The target is the abasic site processing protein from Hahella, or possibly one domain of it. Its binding site mixes strands, loops and a helical stretch, and the design is a 66-residue minibinder. All structures and binding outcomes here are computed predictions, and none comes from an assay.

Target sequence: MCGRFNATASAEIVAAMESFGFDATGLRKRWFGDMFNIAPTEAVMVAIQEGGKRYLREMRWWLTPHWASEISNKFSMFNARAETLEKSRAFSGPFKYRRGVIPASGFIEWRTEKGVKQPYYLKPASGNCYFAALWDVWLKEEHYLETCAIITTEASDSIRWLHDRMPALLSPDQFDAWIDPATPLSEVRAMLVPRDLSDWEIIPINSSIGAAANKSSDAIQPINTTVRDEKLNQFEQAELF

Starting binder: MSDLEQIIKAVKLYKKLKKNGENLSPDKKRIAKTLKEIIKQRIKEFADENGLKDLSEFLLELVLDE

Co-folded model of the target and the binder:
Amino acid sequence: MCGRFNATASAEIVAAMESFGFDATGLRKRWFGDMFNIAPTEAVMVAIQEGGKRYLREMRWWLTPHWASEISNKFSMFNARAETLEKSRAFSGPFKYRRGVIPASGFIEWRTEKGVKQPYYLKPASGNCYFAALWDVWLKEEHYLETCAIITTEASDSIRWLHDRMPALLSPDQFDAWIDPATPLSEVRAMLVPRDLSDWEIIPINSSIGAAANKSSDAIQPINTTVRDEKLNQFEQAELF
Amino acid sequence: MSDLEQIIKAVKLYKKLKKNGENLSPDKKRIAKTLKEIIKQRIKEFADENGLKDLSEFLLELVLDE
Repeated sequence: MCGRFNATASAEIVAAMESFGFDATGLRKRWFGDMFNIAPTEAVMVAIQEGGKRYLREMRWWLTPHWASEISNKFSMFNARAETLEKSRAFSGPFKYRRGVIPASGFIEWRTEKGVKQPYYLKPASGNCYFAALWDVWLKEEHYLETCAIITTEASDSIRWLHDRMPALLSPDQFDAWIDPATPLSEVRAMLVPRDLSDWEIIPINSSIGAAANKSSDAIQPINTTVRDEKLNQFEQAELF
Repeated sequence: MSDLEQIIKAVKLYKKLKKNGENLSPDKKRIAKTLKEIIKQRIKEFADENGLKDLSEFLLELVLDE
């Protein structure tokens, strides 16, 4: 289950996204520092195209379909499986009209062997990685919320020993077609293939990363965790009136 | 997919924001622009799902053209 990632050196990530034409105006100051162990329901940076212009937006990582009567974590809506998303009531509209890119430094997956879970940090040897994402806008009364999900594929053979799923990874040369709603669906569907990660670093890390509240840089190394982040999982909504 | 009621709710919110135009914060102006695009997408989805392709442009003009 692709449910954790890091955005270290976030200022470099923002600069890279700006070089691809994404407007970072209004992005909160925290996105210029290191972000460790980003978990579902938390805020993530999503690159989108809207009205022919490109933006960096902050969205809640747990897609809430526009037709939902309330925000719910009952179903795992932070991932969308590439194999079935076009038949999903929640993801088919976002796939057709609201595609995005989530930049990251790498992602975390767990290997389960005889009931023991060992986390690994997977990252490119250099630079950033980019997750294919879907997003939607949820409205209730006068509350406005942007939410997203990461698309997943089968794991490539290079990491199947670790886990059977991986995030759908895009290269920068795919961004123009991926984020443009006018791109034929057959073309964007063809981008959702497992990527060979043989050239990536795969680093075993301390199991304390399992606690979503652990946001320390020590989460990639052996650490003691005695402090819990009591931040509510309520996502900040734009109140319009 | 999208029920007509959800489109109507989005349109009502968009028009309420537009009515306050000069008093809107930059964030609310951005939200109004996003809502306009979302309404266009949902009307197109509704029309496609119901075999009403030619109607979608008419509905957009009627609903958003103020």

## Mutant 1

The binder substitutions are Lys16→Trp, Thr34→Arg and Gln41→Phe. Lys16 pairs with target Glu142, Thr34 hydrogen-bonds to target Glu50 and Arg57, and Gln41 to target Arg98. Provided these changes are present, the predicted hold loosens. The pose shifts, Trp16 finds no stable partner, and Phe41 only packs. Arg34 pairs with target Glu50 and Glu146 but sits near Arg57, which may repel it.

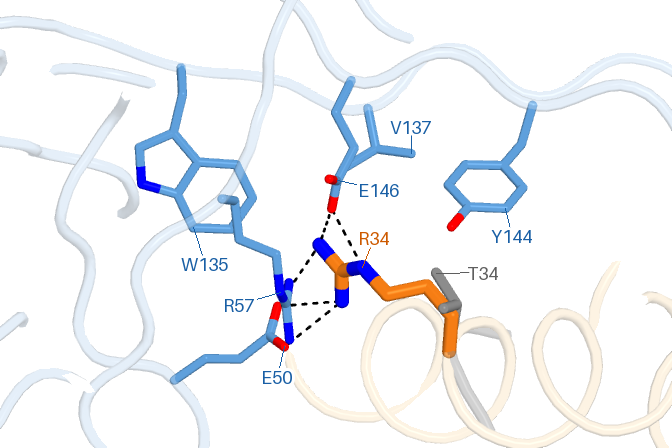
Thr34→Arg near target Glu50, Arg57 and Glu146, with the old binder laid onto the new pose (old side chain gray, new orange, target blue). In every panel, a dashed line is a polar contact in that particular model; the description keeps to bonds found in a majority of the models.

## Mutant 2

Next come Glu37→Phe and Asp48→Glu. Binder Glu37 lies against target Glu50, and Asp48 grazes target Tyr97. For this pair, predicted binding is higher, and both are carried forward. Phe37 covers target Glu50 and Gly51, while Glu48 remains peripheral. Replacing an acid that faces another acid probably helps.

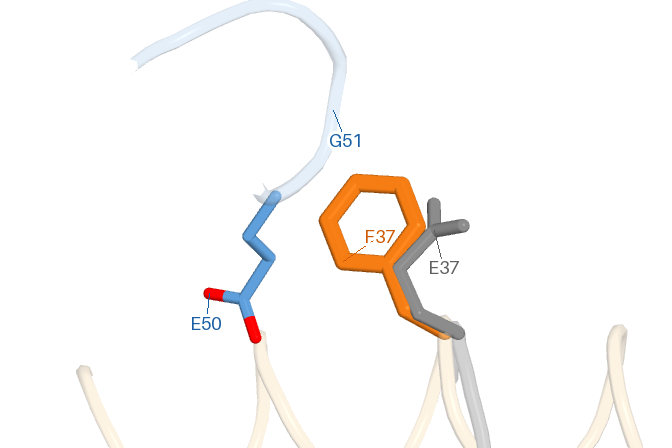
Glu37→Phe beside target Glu50 and Gly51.

## Mutant 3

This mutant combines Lys9→Arg, Thr34→Arg and Glu45→Asn. On the target, Lys9 touches Leu139, Thr34 bonds to Glu50 and Arg57, and Glu45 meets Lys96 and Tyr97. According to the structural model, the combination greatly decreases binding. No reliable pose emerges, so contacts cannot tell us why.

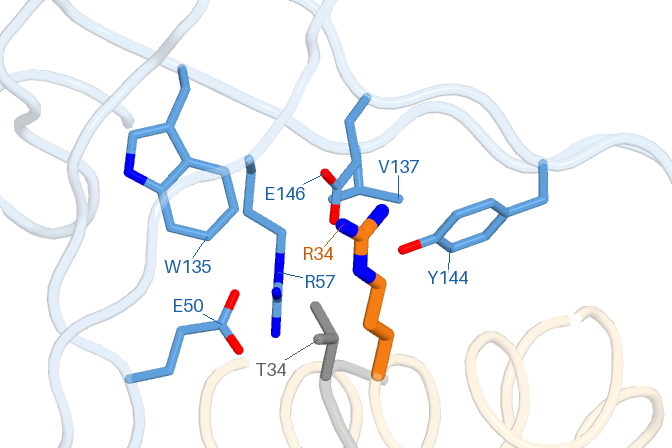
Thr34→Arg with target Glu50, Arg57, Trp135 and Glu146.

## Mutant 4

Asp3→Glu, Ala10→Leu, Leu13→Met and Lys16→His all sit in the binder's first helix. Asp3 brushes target His66, Ala10 and Leu13 brush target Leu139, and Lys16 pairs with target Glu142. They yield a binder predicted to grip less firmly than the best design so far. Leu10 and Met13 pack on Leu139, but His16 disengages. Losing that salt bridge, as in mutant 1, is a plausible cost.

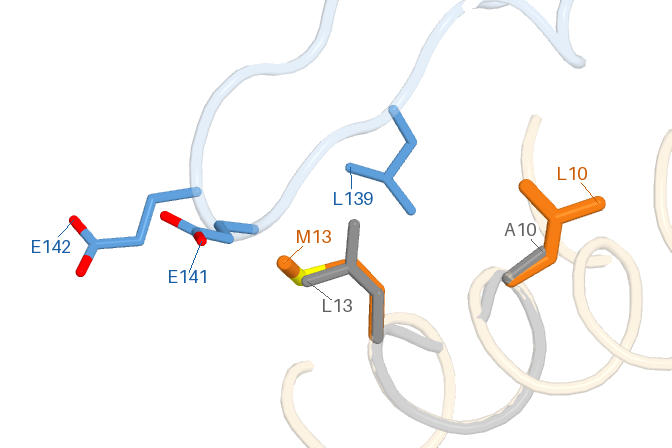
Leu13→Met and Ala10→Leu near target Leu139, Glu141 and Glu142.

## Mutant 5

The binder is altered by Leu13→Val, Ile38→Val and Lys44→Arg. Ile38 rests on target Arg98, Trp135 and Val137, while Leu13 and Lys44 skim target Leu139 and Tyr97, respectively. The predicted grip stays about as it was, and nothing is kept. Val13 packs on Leu139, and Val38 loses Arg98 but retains Trp135 and Val137, apparently enough for this hydrophobic patch.

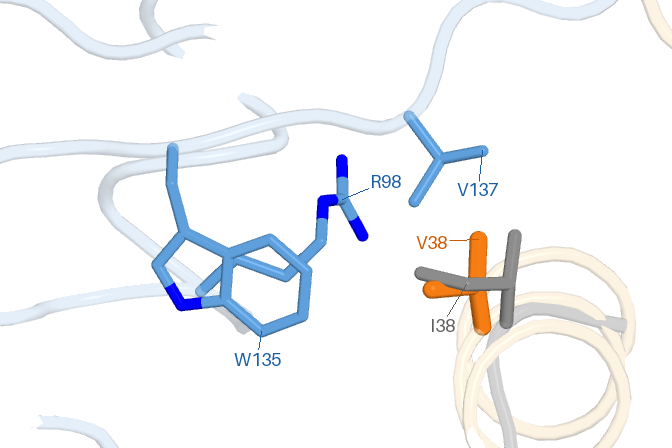
Ile38→Val against target Arg98, Trp135 and Val137.

## Mutant 6

Here we have Asp3→Lys, Leu13→Tyr, Lys33→Ser and Arg42→Phe. On the target, Asp3 grazes His66, Leu13 grazes Leu139, and Lys33 hydrogen-bonds to Tyr55. Binder Arg42 touches His66 and bonds to Asp136 and the Val137 backbone, close to positive Arg98.

The way I see it, the set is a predicted gain, and all four stay. Lys3 reaches target Trp67, Tyr13 spans Leu139 and Glu142, and Ser33 makes little contact. Phe42 packs on His66 and Arg98, and binder Glu45 now pairs with Arg98. Added packing and relief of repulsion may outweigh the lost polar bonds.

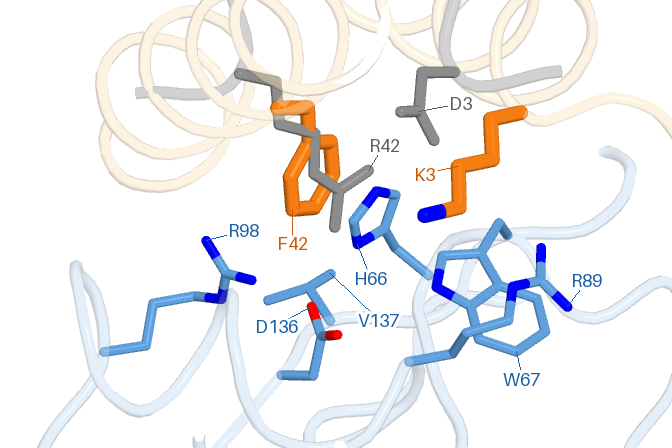
Arg42→Phe and Asp3→Lys with target His66, Trp67, Arg89 and Arg98.

## Mutant 7

Lys3→Glu and Tyr13→Arg replace a lysine lying on target Trp67, near Arg89, and a ring covering target Leu139 and Glu142. With both present, the modelled hold loosens sharply. Glu3 still touches Trp67, whereas Arg13 trades packing for backbone hydrogen bonds to target Glu141 and Glu142. I suspect the missing ring, though the charge reversal could contribute.

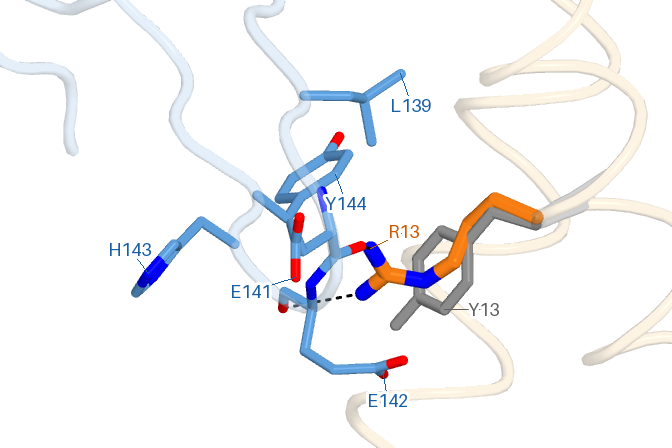
Tyr13→Arg beside target Leu139, Glu141 and Glu142.

## Mutant 8

The substitutions are Ala10→Leu, Thr34→Ser, Leu35→Lys and Lys44→Glu. On the target, Thr34 bonds to Glu50 and Arg57, Leu35 packs on Tyr144, and Ala10 and Lys44 lightly touch Leu139 and Tyr97, respectively. For this set, computed binding is far lower. Ser34 keeps the hydrogen bonds without the packing, Leu10 and Glu44 sit unengaged, and the binder loses target Trp67. Lys35 puts a charge against Leu139 and Tyr144, which is probably unfavorable.

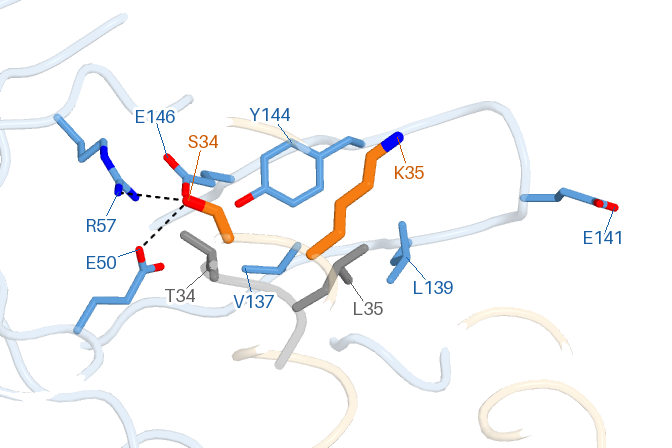
Thr34→Ser and Leu35→Lys with target Glu50, Arg57, Leu139 and Tyr144.

## Mutant 9

This one carries Lys9→Glu, Ile38→Val and Phe58→Glu. Lys9 grazes target Leu139, Ile38 packs on target Trp135 and Val137, and Phe58 has no lasting target contact. The structural model says the trio increases binding, so it becomes the best design so far. Glu9 packs on target Lys140 and hydrogen-bonds to the Glu141 backbone. That is the likeliest explanation, since Val38 keeps the same partners and Glu58 stays off the interface.

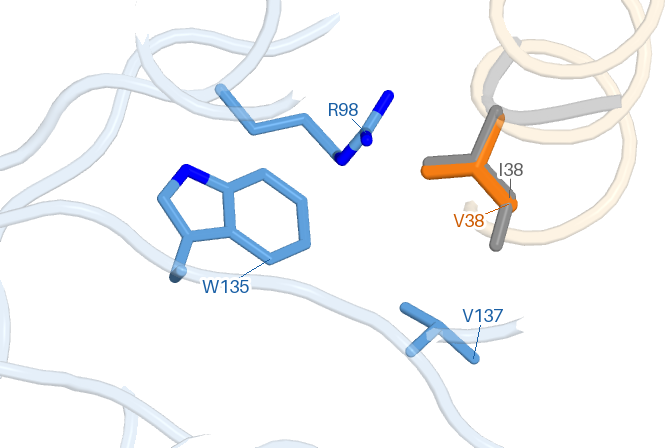
Ile38→Val near target Arg98, Trp135 and Val137.

## Mutant 10

Arg30→Lys, Phe37→Lys, Phe42→Leu and Glu48→Gln come together. Arg30 pairs with target Glu146, and the phenylalanines cover target Glu50, Gly51, His66 and Arg98. Binder Glu48 by now bonds to target Lys96 and Tyr97. The resulting binder is expected to grip far less firmly than the best design so far. It has no trustworthy pose, leaving the cause unresolved.

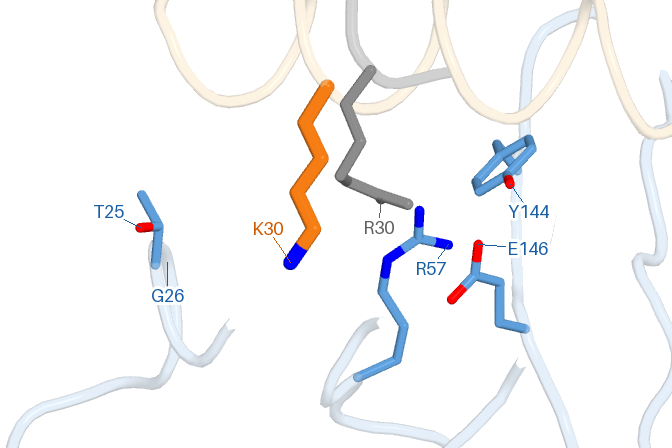
Arg30→Lys with target Arg57, Tyr144 and Glu146.

## Mutant 11

The binder receives Met1→Lys, Arg30→Leu and Glu45→Val. Met1 skims target Trp67 and Lys140, while Arg30 and Glu45 form salt bridges with target Glu146 and Arg98, respectively. Its predicted grip is thereby greatly loosened. The model cannot place it with confidence, but neither hydrophobic replacement could maintain those salt bridges.

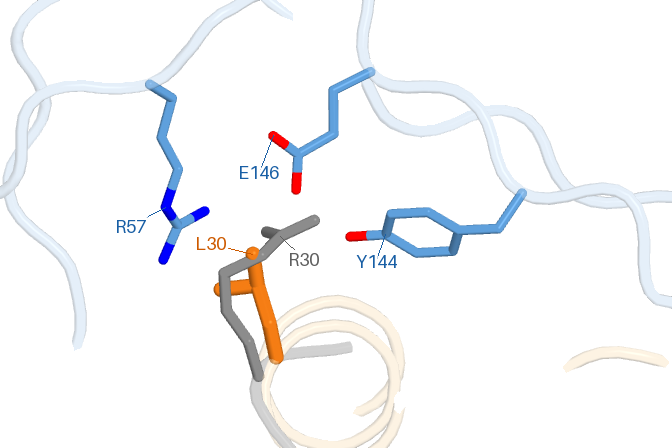
Arg30→Leu near target Arg57, Tyr144 and Glu146, with the mutant laid onto the earlier design's pose.

## Mutant 12

In Asp27→Arg and Lys44→Arg, the old aspartate has no regular partner and the lysine rests on target Tyr97. I read the pair as roughly a non-event for predicted binding, and neither is kept. Arg27 only brushes target Tyr144, and Arg44 still rests on Tyr97, where either long basic side chain seems adequate.

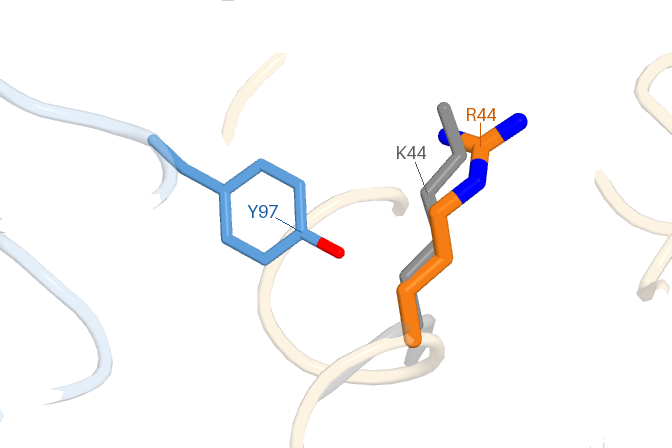
Lys44→Arg beside target Tyr97.

## Mutant 13

Now take Met1→His, Ala10→Leu, Thr34→Arg and Phe37→Ser. Met1 and Ala10 make only glancing contacts, Thr34 bonds to target Glu50 and Arg57, and Phe37 covers Glu50 and Gly51. Given these substitutions, the hold is predicted to loosen greatly. Leu10 packs on target Leu139, but Ser37 loses Gly51, and Arg34 again gains salt bridges while approaching Arg57. Extra salt bridges apparently do not guarantee a better fit.

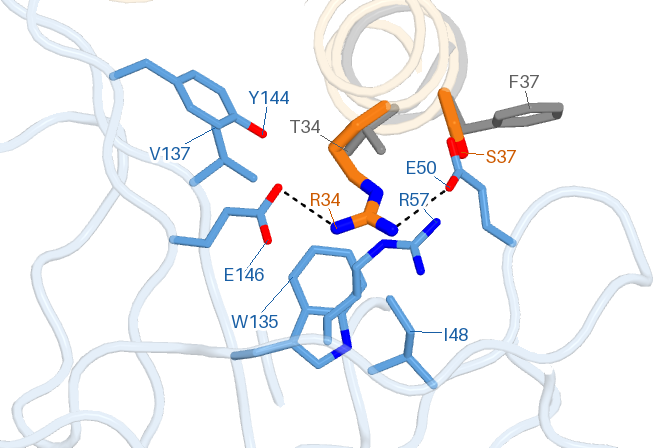
Thr34→Arg and Phe37→Ser with target Glu50, Arg57, Trp135 and Glu146.

## Mutant 14

Arg30→Tyr, Lys44→Arg and Glu45→Lys all fall in the binder's second helix. Arg30 pairs with target Glu146, Lys44 touches target Tyr97, and Glu45 packs on target Gly93 and Tyr97 while pairing with Arg98. For this combination, modelled binding is much lower. Tyr30 hydrogen-bonds to Glu146, and Lys45 retains only Tyr97. Since Arg44 was tolerated earlier, the lost salt bridges are the likelier cause.

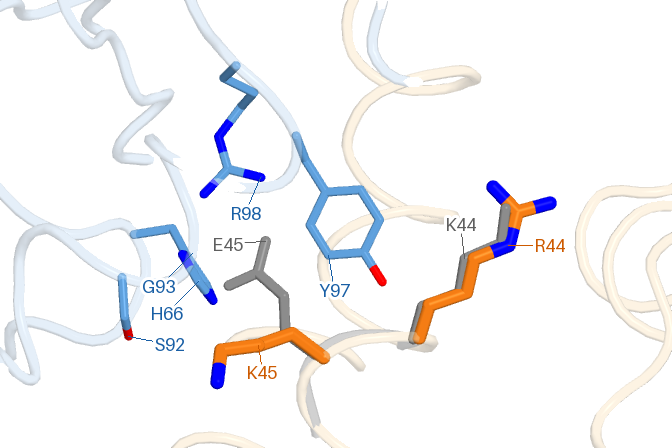
Glu45→Lys and Lys44→Arg near target Gly93, Tyr97 and Arg98.

## Mutant 15

The changes are Leu35→Met, Phe37→Gln and Phe42→Met. On the target, Leu35 touches Tyr144, Phe37 covers Glu50 and Gly51, and Phe42 meets His66 and Arg98. In the structural model, this set decreases binding. Met35 and Gln37 keep the same partners, but Met42 loses Arg98. Flexible side chains may fill these spots less well than flat rings.

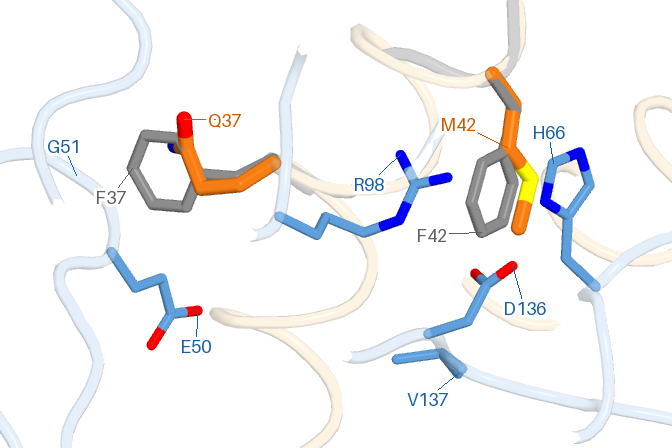
Phe42→Met and Phe37→Gln with target Glu50, Gly51, His66 and Arg98.

## What the target wants

The overall best is mutant 9, which includes the substitutions from mutants 2 and 6 and is predicted to bind far better than the start.

Final binder: MSKLEQIIEAVKYYKKLKKNGENLSPDKKRIASTLKFVIKQFIKEFAEENGLKDLSEELLELVLDE

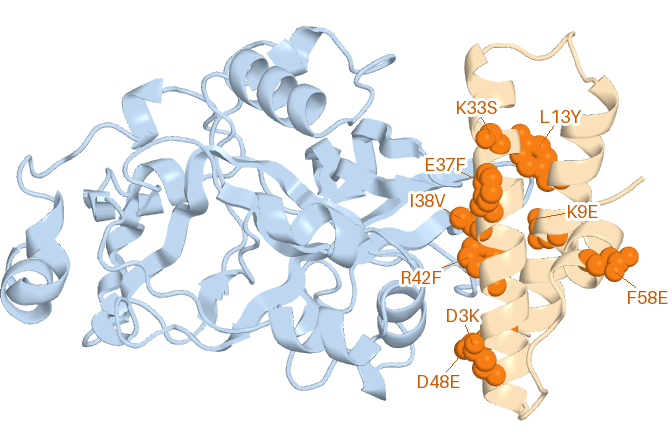
The final complex, with the target pale blue, the binder pale orange and side chains that differ from the start as orange spheres.

Substitutions always came in groups, so individual preferences are inferences. The predictions favor aromatic rings at binder positions 13, 37 and 42, covering target Leu139, the Glu50–Gly51 turn, and His66 with Arg98, respectively. They also favor hydrophobic Leu35 against target Tyr144, valine or isoleucine at 38 against Trp135 and Val137, and compact, polar Thr34 between Glu50 and Arg57.

Around that core, they favor matched charges: binder Lys16 with target Glu142, Arg30 with Glu146, Glu45 with Arg98, and Glu48 with Lys96. Binder Glu9 suits the target's Lys140–Glu141 stretch, and position 44 accepts lysine or arginine. They argue against arginine at 34, leucine at 10, lysine at 35, removing the rings, and breaking those salt bridges.